Q: How does the starting antibody Fv sit on its target, an antitoxin VbhA domain-containing protein from Sphingobium?

Target: MSMSDPMKFASQASEMSDREIFDSIHAVGSGENDRDFNTAIFDEAQLRGMLSASEVDAIMASDRSAD

Starting design: VH: EVQLVQSGAEVKKPGSSVKVSCKASGGSFSVEVLSWVRQAPGQGLEWMGGIIPLFGSANYAQKFQGRVTITADESTSTAYMELSSLRSEDTAVYYCARRENDGGKKSGSWGQGTLVTVSS VL: NFMLTQPHSVSESPGKTVTISCTRSSGSIRIAGAYWYQQRPGSAPTTVIYRNSNLLSGVPDRFSGSIDSSSNSASLTISGLKTEDEADYYCQSIDTSIRRYVFGGGTKLTVL

Folding the sequences together gives this model.
Amino acid sequence: MSMSDPMKFASQASEMSDREIFDSIHAVGSGENDRDFNTAIFDEAQLRGMLSASEVDAIMASDRSAD
Amino acid sequence: EVQLVQSGAEVKKPGSSVKVSCKASGGSFSVEVLSWVRQAPGQGLEWMGGIIPLFGSANYAQKFQGRVTITADESTSTAYMELSSLRSEDTAVYYCARRENDGGKKSGSWGQGTLVTVSS
Amino acid sequence: NFMLTQPHSVSESPGKTVTISCTRSSGSIRIAGAYWYQQRPGSAPTTVIYRNSNLLSGVPDRFSGSIDSSSNSASLTISGLKTEDEADYYCQSIDTSIRRYVFGGGTKLTVL
């Protein structure tokens, strides 16, 4: 049985390249990825200094307009 | 392996501006965080700000907000730091530094440093 | 906004082990992570630890990084001390809410 474990996604994100994280940020609006995975991507991007918390909030706010 | 090569030493008068360059070679120059760090004589390291070249947005330490501008030119793999309204206490060695995570290896490169001397 | 506090200096004999601490005043250092840098006299800094415990290629494996959540501190541990390890050591962490980095004040390591 597969498990959508937030700790598994956090570990996965920590091992991703800077390019993979960047590409995953851009894929958030597609709706293709697990919500917990996207959370892990944003958390990791913040830890790497790629995004601030306010920038994440802005991305998430603009995403609702894609519908 | 990424190498960071900085522009040469500069002597400036108070009230002027300086623009230091940092050219990256041997790696990508797009999504990796590039920081500017300075060190006054006999002092510790001080983070000034950073940029992700492809995002184009820079972020600055509060102390330098309004006086520092960090930019990047992807076509030349070069980052720039411009510090305005120079004072004698801005005399320091200015470093660019870069952290990379390529999925297998983590790395961190530093430029050789650029001495900026502000004197009357 | 936070500070990173390091001892001003530490010393130890060749062959021994030293630990350099880095305590964060607010916000979890374990979550935000800590980086370590070495600066020998007259040289540019070099990166030793990428976020908490990841040792960079080319750094001797007698260097290690760790986190103590209860004291909200990071540590750089150097075993089998050599005279070449004499340097200033800096920790660094991030305020992720505003994407700002802070350095510790630095620690001068003397190998006697």

A: Numbering runs sequentially along each chain. Heavy-chain Val31, Leu54 and Phe55 gather around Phe22 on a target helix, while heavy-chain Asn101 hydrogen-bonds to target Asp18. Light-chain Arg99 lies along the target loop from Gly49 to Ser52 and forms a salt bridge with target Glu55. All structures and binding effects here are computed, not measured.

Q: Should I expect a boost from swapping heavy-chain asparagine 101 to histidine, with light-chain tyrosine 50 to glutamine and tyrosine 101 to aspartate?

A: No, expect a decline. Heavy-chain Asn101 bonds to target Asp18, and light-chain Tyr101 to the backbone of target Arg48. The swaps may disturb both anchors, but the mutant has no reliable pose to confirm it.

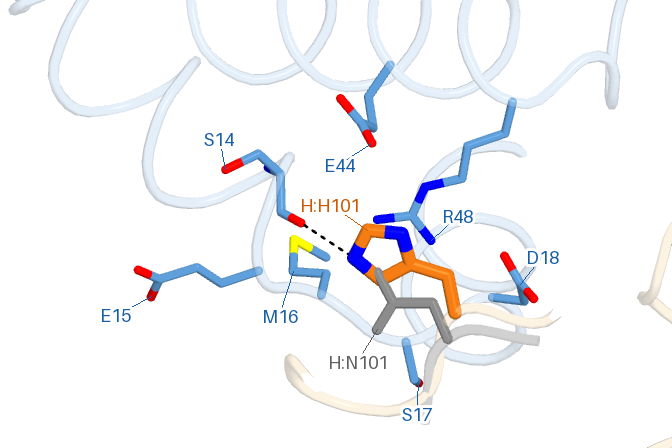
Heavy-chain asparagine 101 (gray) to histidine (orange), with target residues including Asp18 and Arg48 in blue. Dashes in these pictures mark polar contacts in a single prediction; only those that persist from model to model count as bonds in the text.

Q: Is binding gained or reduced with heavy-chain arginine 99 to tyrosine and light-chain tyrosine 35 to alanine?

A: Reduced, by prediction. Both original residues only graze the target, and the mutant's placement is uncertain, so contacts don't explain the loss.

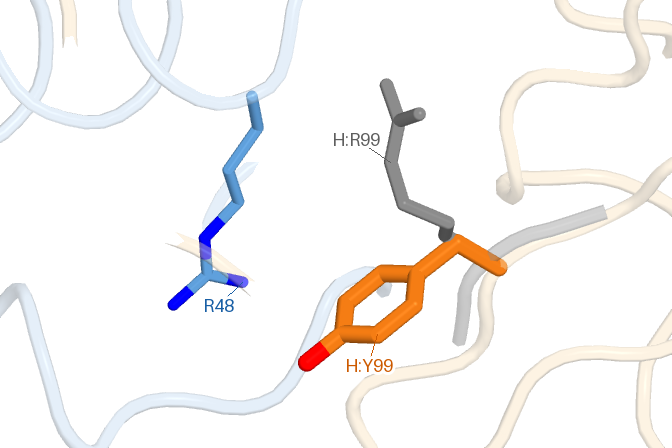
Heavy-chain arginine 99 to tyrosine, with target Arg48.

Q: Does the mutant with heavy-chain phenylalanine 55 to leucine and light-chain leucine 56 to proline hold on more tightly?

A: Seemingly not; its predicted grip loosens. Phe55 rests against target Phe22 and His26, while Leu56 has no lasting contact. Lost aromatic packing or a proline-distorted loop could be responsible, but no dependable pose emerges.

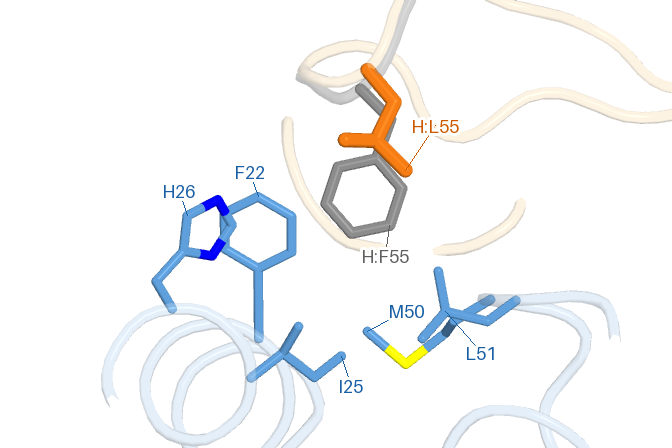
Heavy-chain phenylalanine 55 to leucine, with target Phe22 and His26.

Q: Should I expect heavy-chain isoleucine 52 to tyrosine and light-chain tyrosine 101 to glycine to boost binding?

A: No, expect a drop. Ile52 sits against target Met50, where tyrosine may be too bulky, and glycine cannot supply Tyr101's bond to target Arg48. The new contacts are unresolved.

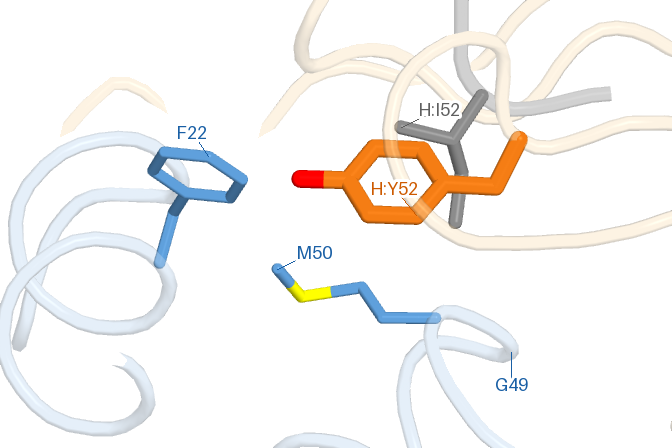
Heavy-chain isoleucine 52 to tyrosine, with target Phe22, Gly49 and Met50.

Q: Is binding gained or reduced with light-chain isoleucine 94 to threonine and threonine 96 to phenylalanine?

A: Sharply reduced, the predictions say. Ile94 only brushes the target, but Thr96 nestles against target Gln46 and Leu47 and shares a backbone hydrogen bond with Ala53. A large ring may not fit there, though the mutant cannot be placed with confidence.

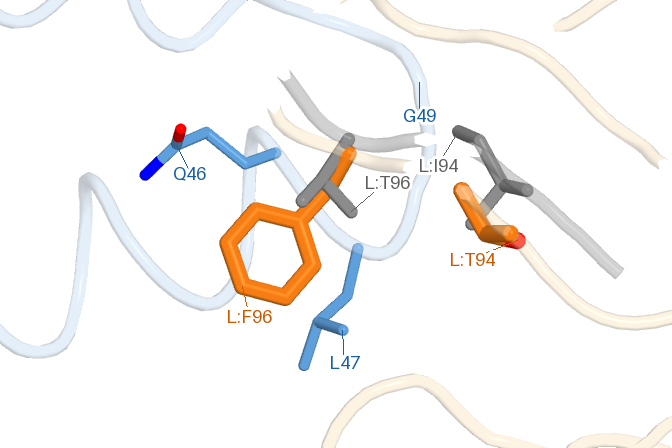
Light-chain threonine 96 to phenylalanine and isoleucine 94 to threonine, with target Gln46, Leu47 and Gly49.

Q: Does the grip tighten with heavy-chain leucine 54 to phenylalanine and serine 57 to alanine, plus light-chain isoleucine 98 to glutamate?

A: Seemingly not; the modelled grip stays similar. Phe54 meets target Phe22 as leucine does, and the other two positions contribute little contact. Heavy-chain Val33 picks up target Met50, perhaps offsetting lost hydrogen bonds to target Arg19 and Ala53. The starting design remains the running best.

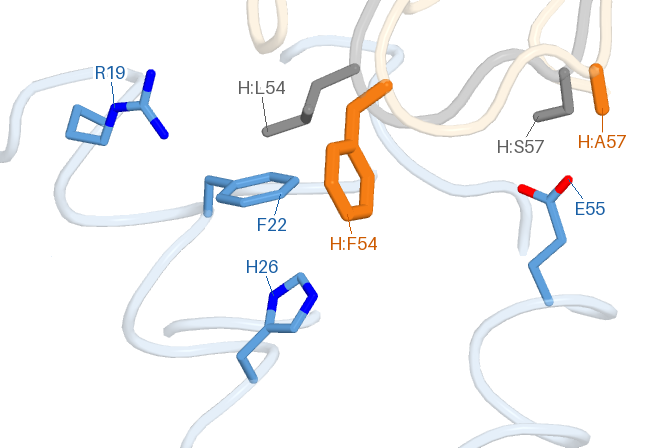
Heavy-chain leucine 54 to phenylalanine and serine 57 to alanine, with target Arg19, Phe22, His26 and Glu55.

Q: Should I expect a boost from heavy-chain phenylalanine 55 to valine and light-chain tyrosine 101 to phenylalanine?

A: Yes, a boost is predicted. Val55 keeps target Phe22 but gives up His26. Phe101, lacking the hydroxyl, trades the bond to target Arg48 for packing against Gly49. That exposed glycine may suit a plain ring, though neither swap is tested alone. Both enter the running best.

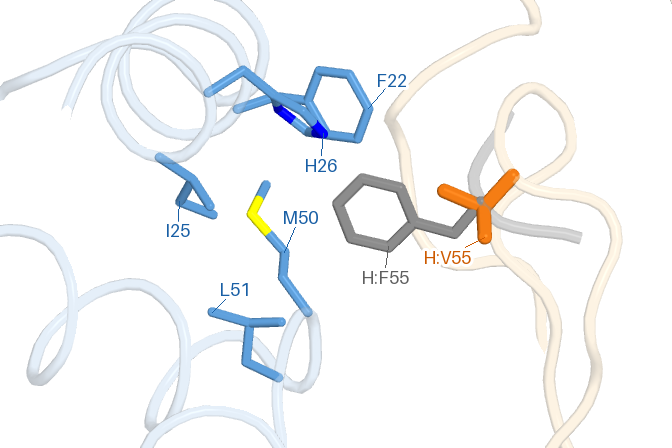
Heavy-chain phenylalanine 55 to valine, with target Phe22 and His26.

Q: Is binding gained or reduced with heavy-chain serine 30 to glutamate, leucine 54 to isoleucine and asparagine 101 to aspartate?

A: Reduced, as computed. Glu30 and Asp101 add salt bridges to target Arg19 and Arg48 respectively, and Ile54 retains target Phe22. However, Asn101's bond to the target Ser14 backbone disappears, as does light-chain Arg99's packing against target Met50. The new charge pairs may not repay the cost of shedding water.

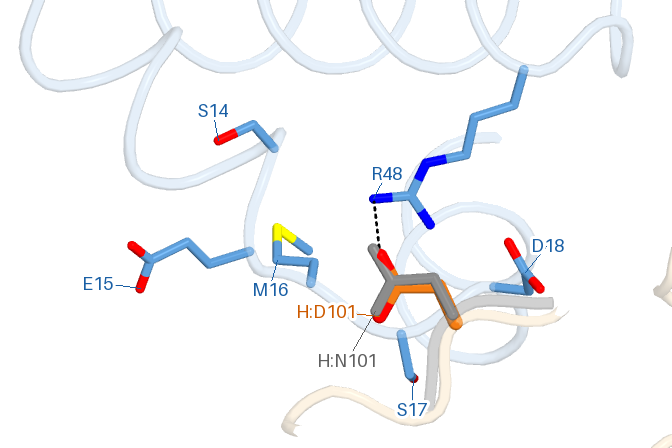
Heavy-chain asparagine 101 to aspartate, with target Ser14, Asp18 and Arg48.

Q: Does the mutant with light-chain tyrosine 35 to phenylalanine and serine 97 to methionine hold on more tightly?

A: Seemingly yes, in the model. Met97 settles against target Ala53, which serine only skims. Position 35 loses its faint touch on target Leu47, and light-chain Phe101 slips off target Gly49. The added nonpolar contact may outweigh these losses. Both swaps are carried forward.

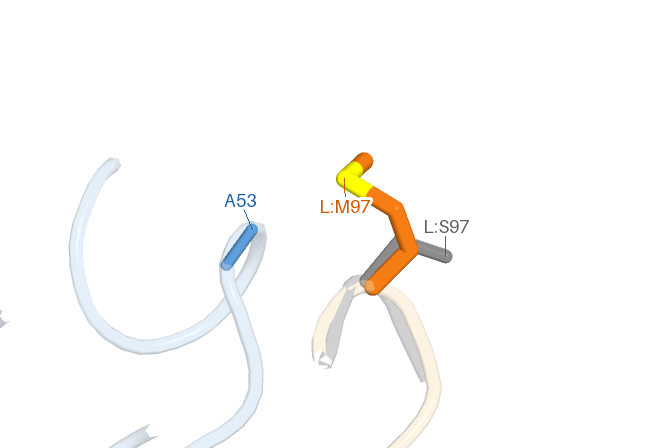
Light-chain serine 97 to methionine, with target Ala53.

Q: Should I expect a boost from heavy-chain valine 31 to tyrosine, with light-chain threonine 96 to isoleucine and isoleucine 98 to leucine?

A: No, expect a steep decline. Tyr31 keeps valine's target partners, Asp18, Arg19 and Phe22, while Leu98 loses a marginal contact with target Ser52. Ile96 holds target Gln46 but loses Leu47 and the backbone bond to Ala53. Both mutants replacing Thr96 fare far worse, suggesting its small polar side chain matters, although each carries other swaps.

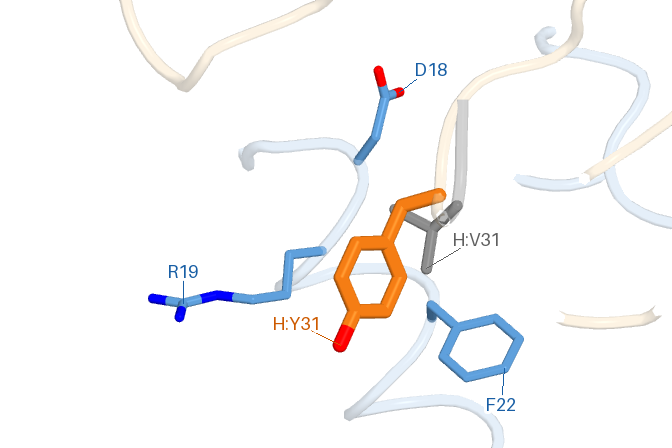
Heavy-chain valine 31 to tyrosine, with target Asp18, Arg19 and Phe22.

Q: Is binding gained or reduced with heavy-chain isoleucine 52 to valine, leucine 54 to glycine and valine 55 to phenylalanine?

A: Gained, by prediction. Phe55 reaches target Ile25, His26 and Leu51 as well as Phe22. Val52 adds target Phe22 to its Met50 contact, while Gly54 nearly lets go of Phe22. Smaller neighbours plausibly let the ring seat more fully. Elsewhere, heavy-chain Ser28 gains a bond to target Arg19, though heavy-chain contacts with target Ser14, Glu15 and Arg48 lapse. All three swaps join the running best.

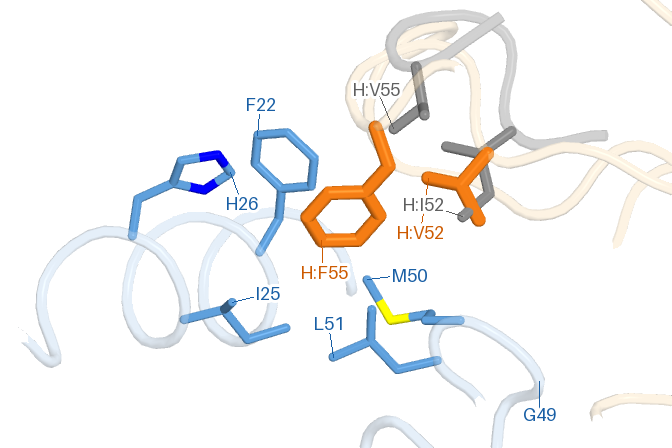
Heavy-chain valine 55 to phenylalanine and isoleucine 52 to valine, with target Phe22, Ile25, His26, Met50 and Leu51.

Q: Does the grip tighten with heavy-chain valine 31 to lysine and light-chain arginine 99 to isoleucine?

A: Seemingly not; the computed grip loosens. Lys31 gains a salt bridge to target Asp23 but leaves Asp18. Ile99 forfeits arginine's salt bridge to target Glu55, along with its packing and hydrogen bond at Met50. A short nonpolar side chain probably cannot cover arginine's several roles.

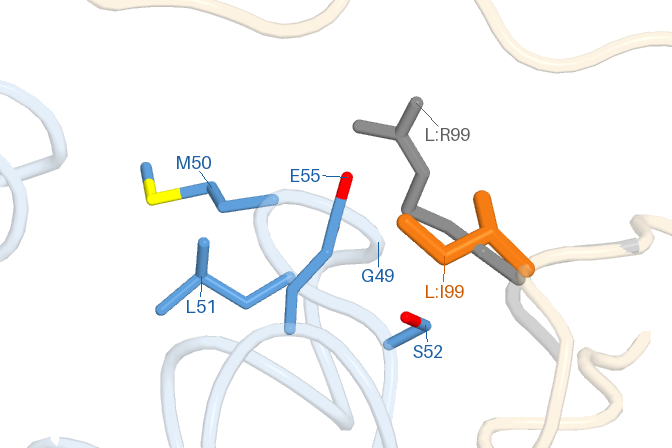
Light-chain arginine 99 to isoleucine, with target Gly49 through Ser52 and Glu55.

Q: Should I expect a boost from heavy-chain serine 28 to arginine and phenylalanine 55 to histidine, plus light-chain isoleucine 31 to leucine?

A: No, expect weaker binding. Arg28 loses serine's bond to target Arg19. The smaller, more polar His55 keeps target Phe22 and His26 but misses the nonpolar Ile25 and Leu51. Either loss could matter, whereas light-chain position 31 just grazes target Leu47 before and after.

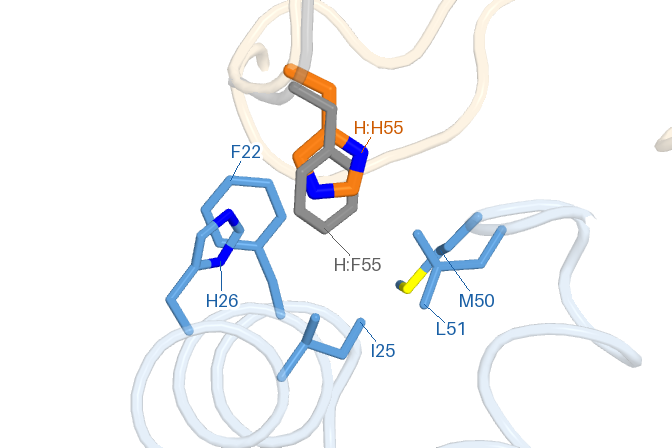
Heavy-chain phenylalanine 55 to histidine, with target Phe22, Ile25, His26 and Leu51.

Q: Is binding gained or reduced with heavy-chain valine 52 to isoleucine and phenylalanine 55 to leucine, plus light-chain phenylalanine 101 to tyrosine?

A: Reduced, in the model. Ile52 loses target Phe22, and Leu55 touches target Phe22 and Met50 but no longer Ile25, His26 or Leu51. Tyr101 exchanges packing on target Gly49 for the Arg48 backbone bond. Thinner nonpolar coverage is a likely cause.

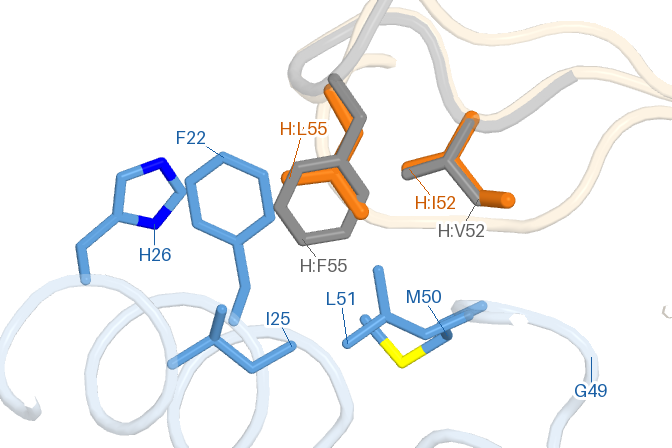
Heavy-chain phenylalanine 55 to leucine and valine 52 to isoleucine, with target Phe22, Ile25, His26, Met50 and Leu51.

Q: Does the mutant with heavy-chain serine 28 to glycine, valine 33 to tyrosine and phenylalanine 55 to tyrosine hold on more tightly?

A: Seemingly not; its predicted hold weakens. Gly28 loses the bond to target Arg19, Tyr33 loses target Met50, and Tyr55 loses target Leu51. The tyrosines may be too large or polar for this patch. A regained salt bridge to target Glu15 and a backbone bond to Ala53 apparently don't compensate.

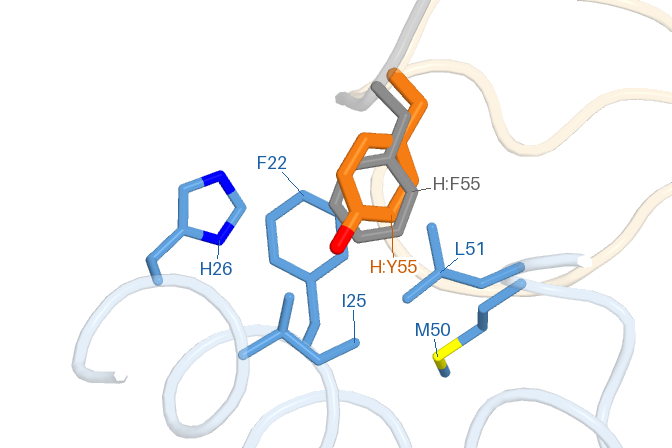
Heavy-chain phenylalanine 55 to tyrosine, with target Phe22, Ile25, His26 and Leu51.

Q: Which design comes out best overall?

A: The one that differs from the start by heavy-chain Val52 and Gly54 and light-chain Phe35, Met97 and Phe101, with heavy-chain position 55 back at phenylalanine. It is predicted to bind far better than the start, with a confidently modelled interface.

Final design: VH: EVQLVQSGAEVKKPGSSVKVSCKASGGSFSVEVLSWVRQAPGQGLEWMGGIVPGFGSANYAQKFQGRVTITADESTSTAYMELSSLRSEDTAVYYCARRENDGGKKSGSWGQGTLVTVSS VL: NFMLTQPHSVSESPGKTVTISCTRSSGSIRIAGAFWYQQRPGSAPTTVIYRNSNLLSGVPDRFSGSIDSSSNSASLTISGLKTEDEADYYCQSIDTMIRRFVFGGGTKLTVL

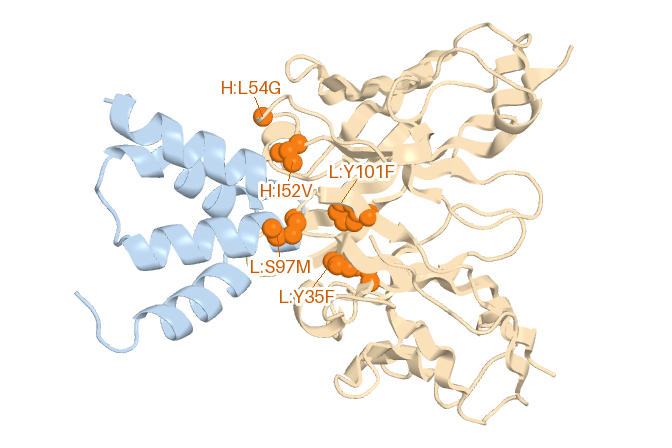
The final complex, with the target pale blue, the binder pale orange and side chains that differ from the start as orange spheres.

Q: What does this target want from a binder?

A: Because the swaps come in groups, single-position preferences are inferences. On the heavy chain, the predictions favor Phe55 against target Phe22, Ile25, His26 and Leu51, when accompanied by the small Val52 and Gly54. They also favor compact valines at 31 and 33, and neutral hydrogen-bonding residues, Ser28 and Asn101, facing target Arg19 and Asp18.

On the light chain, they favor small, polar Thr96 against target Gln46 and Leu47, nonpolar Met97 and Phe101 at target Ala53 and Gly49, and long, positive Arg99 reaching along the loop to target Glu55.

They argue against bulkier side chains at light-chain 96, removing the charge at light-chain 99, polar rings on the target's nonpolar patch, and adding salt bridges at the expense of existing packing and hydrogen bonds.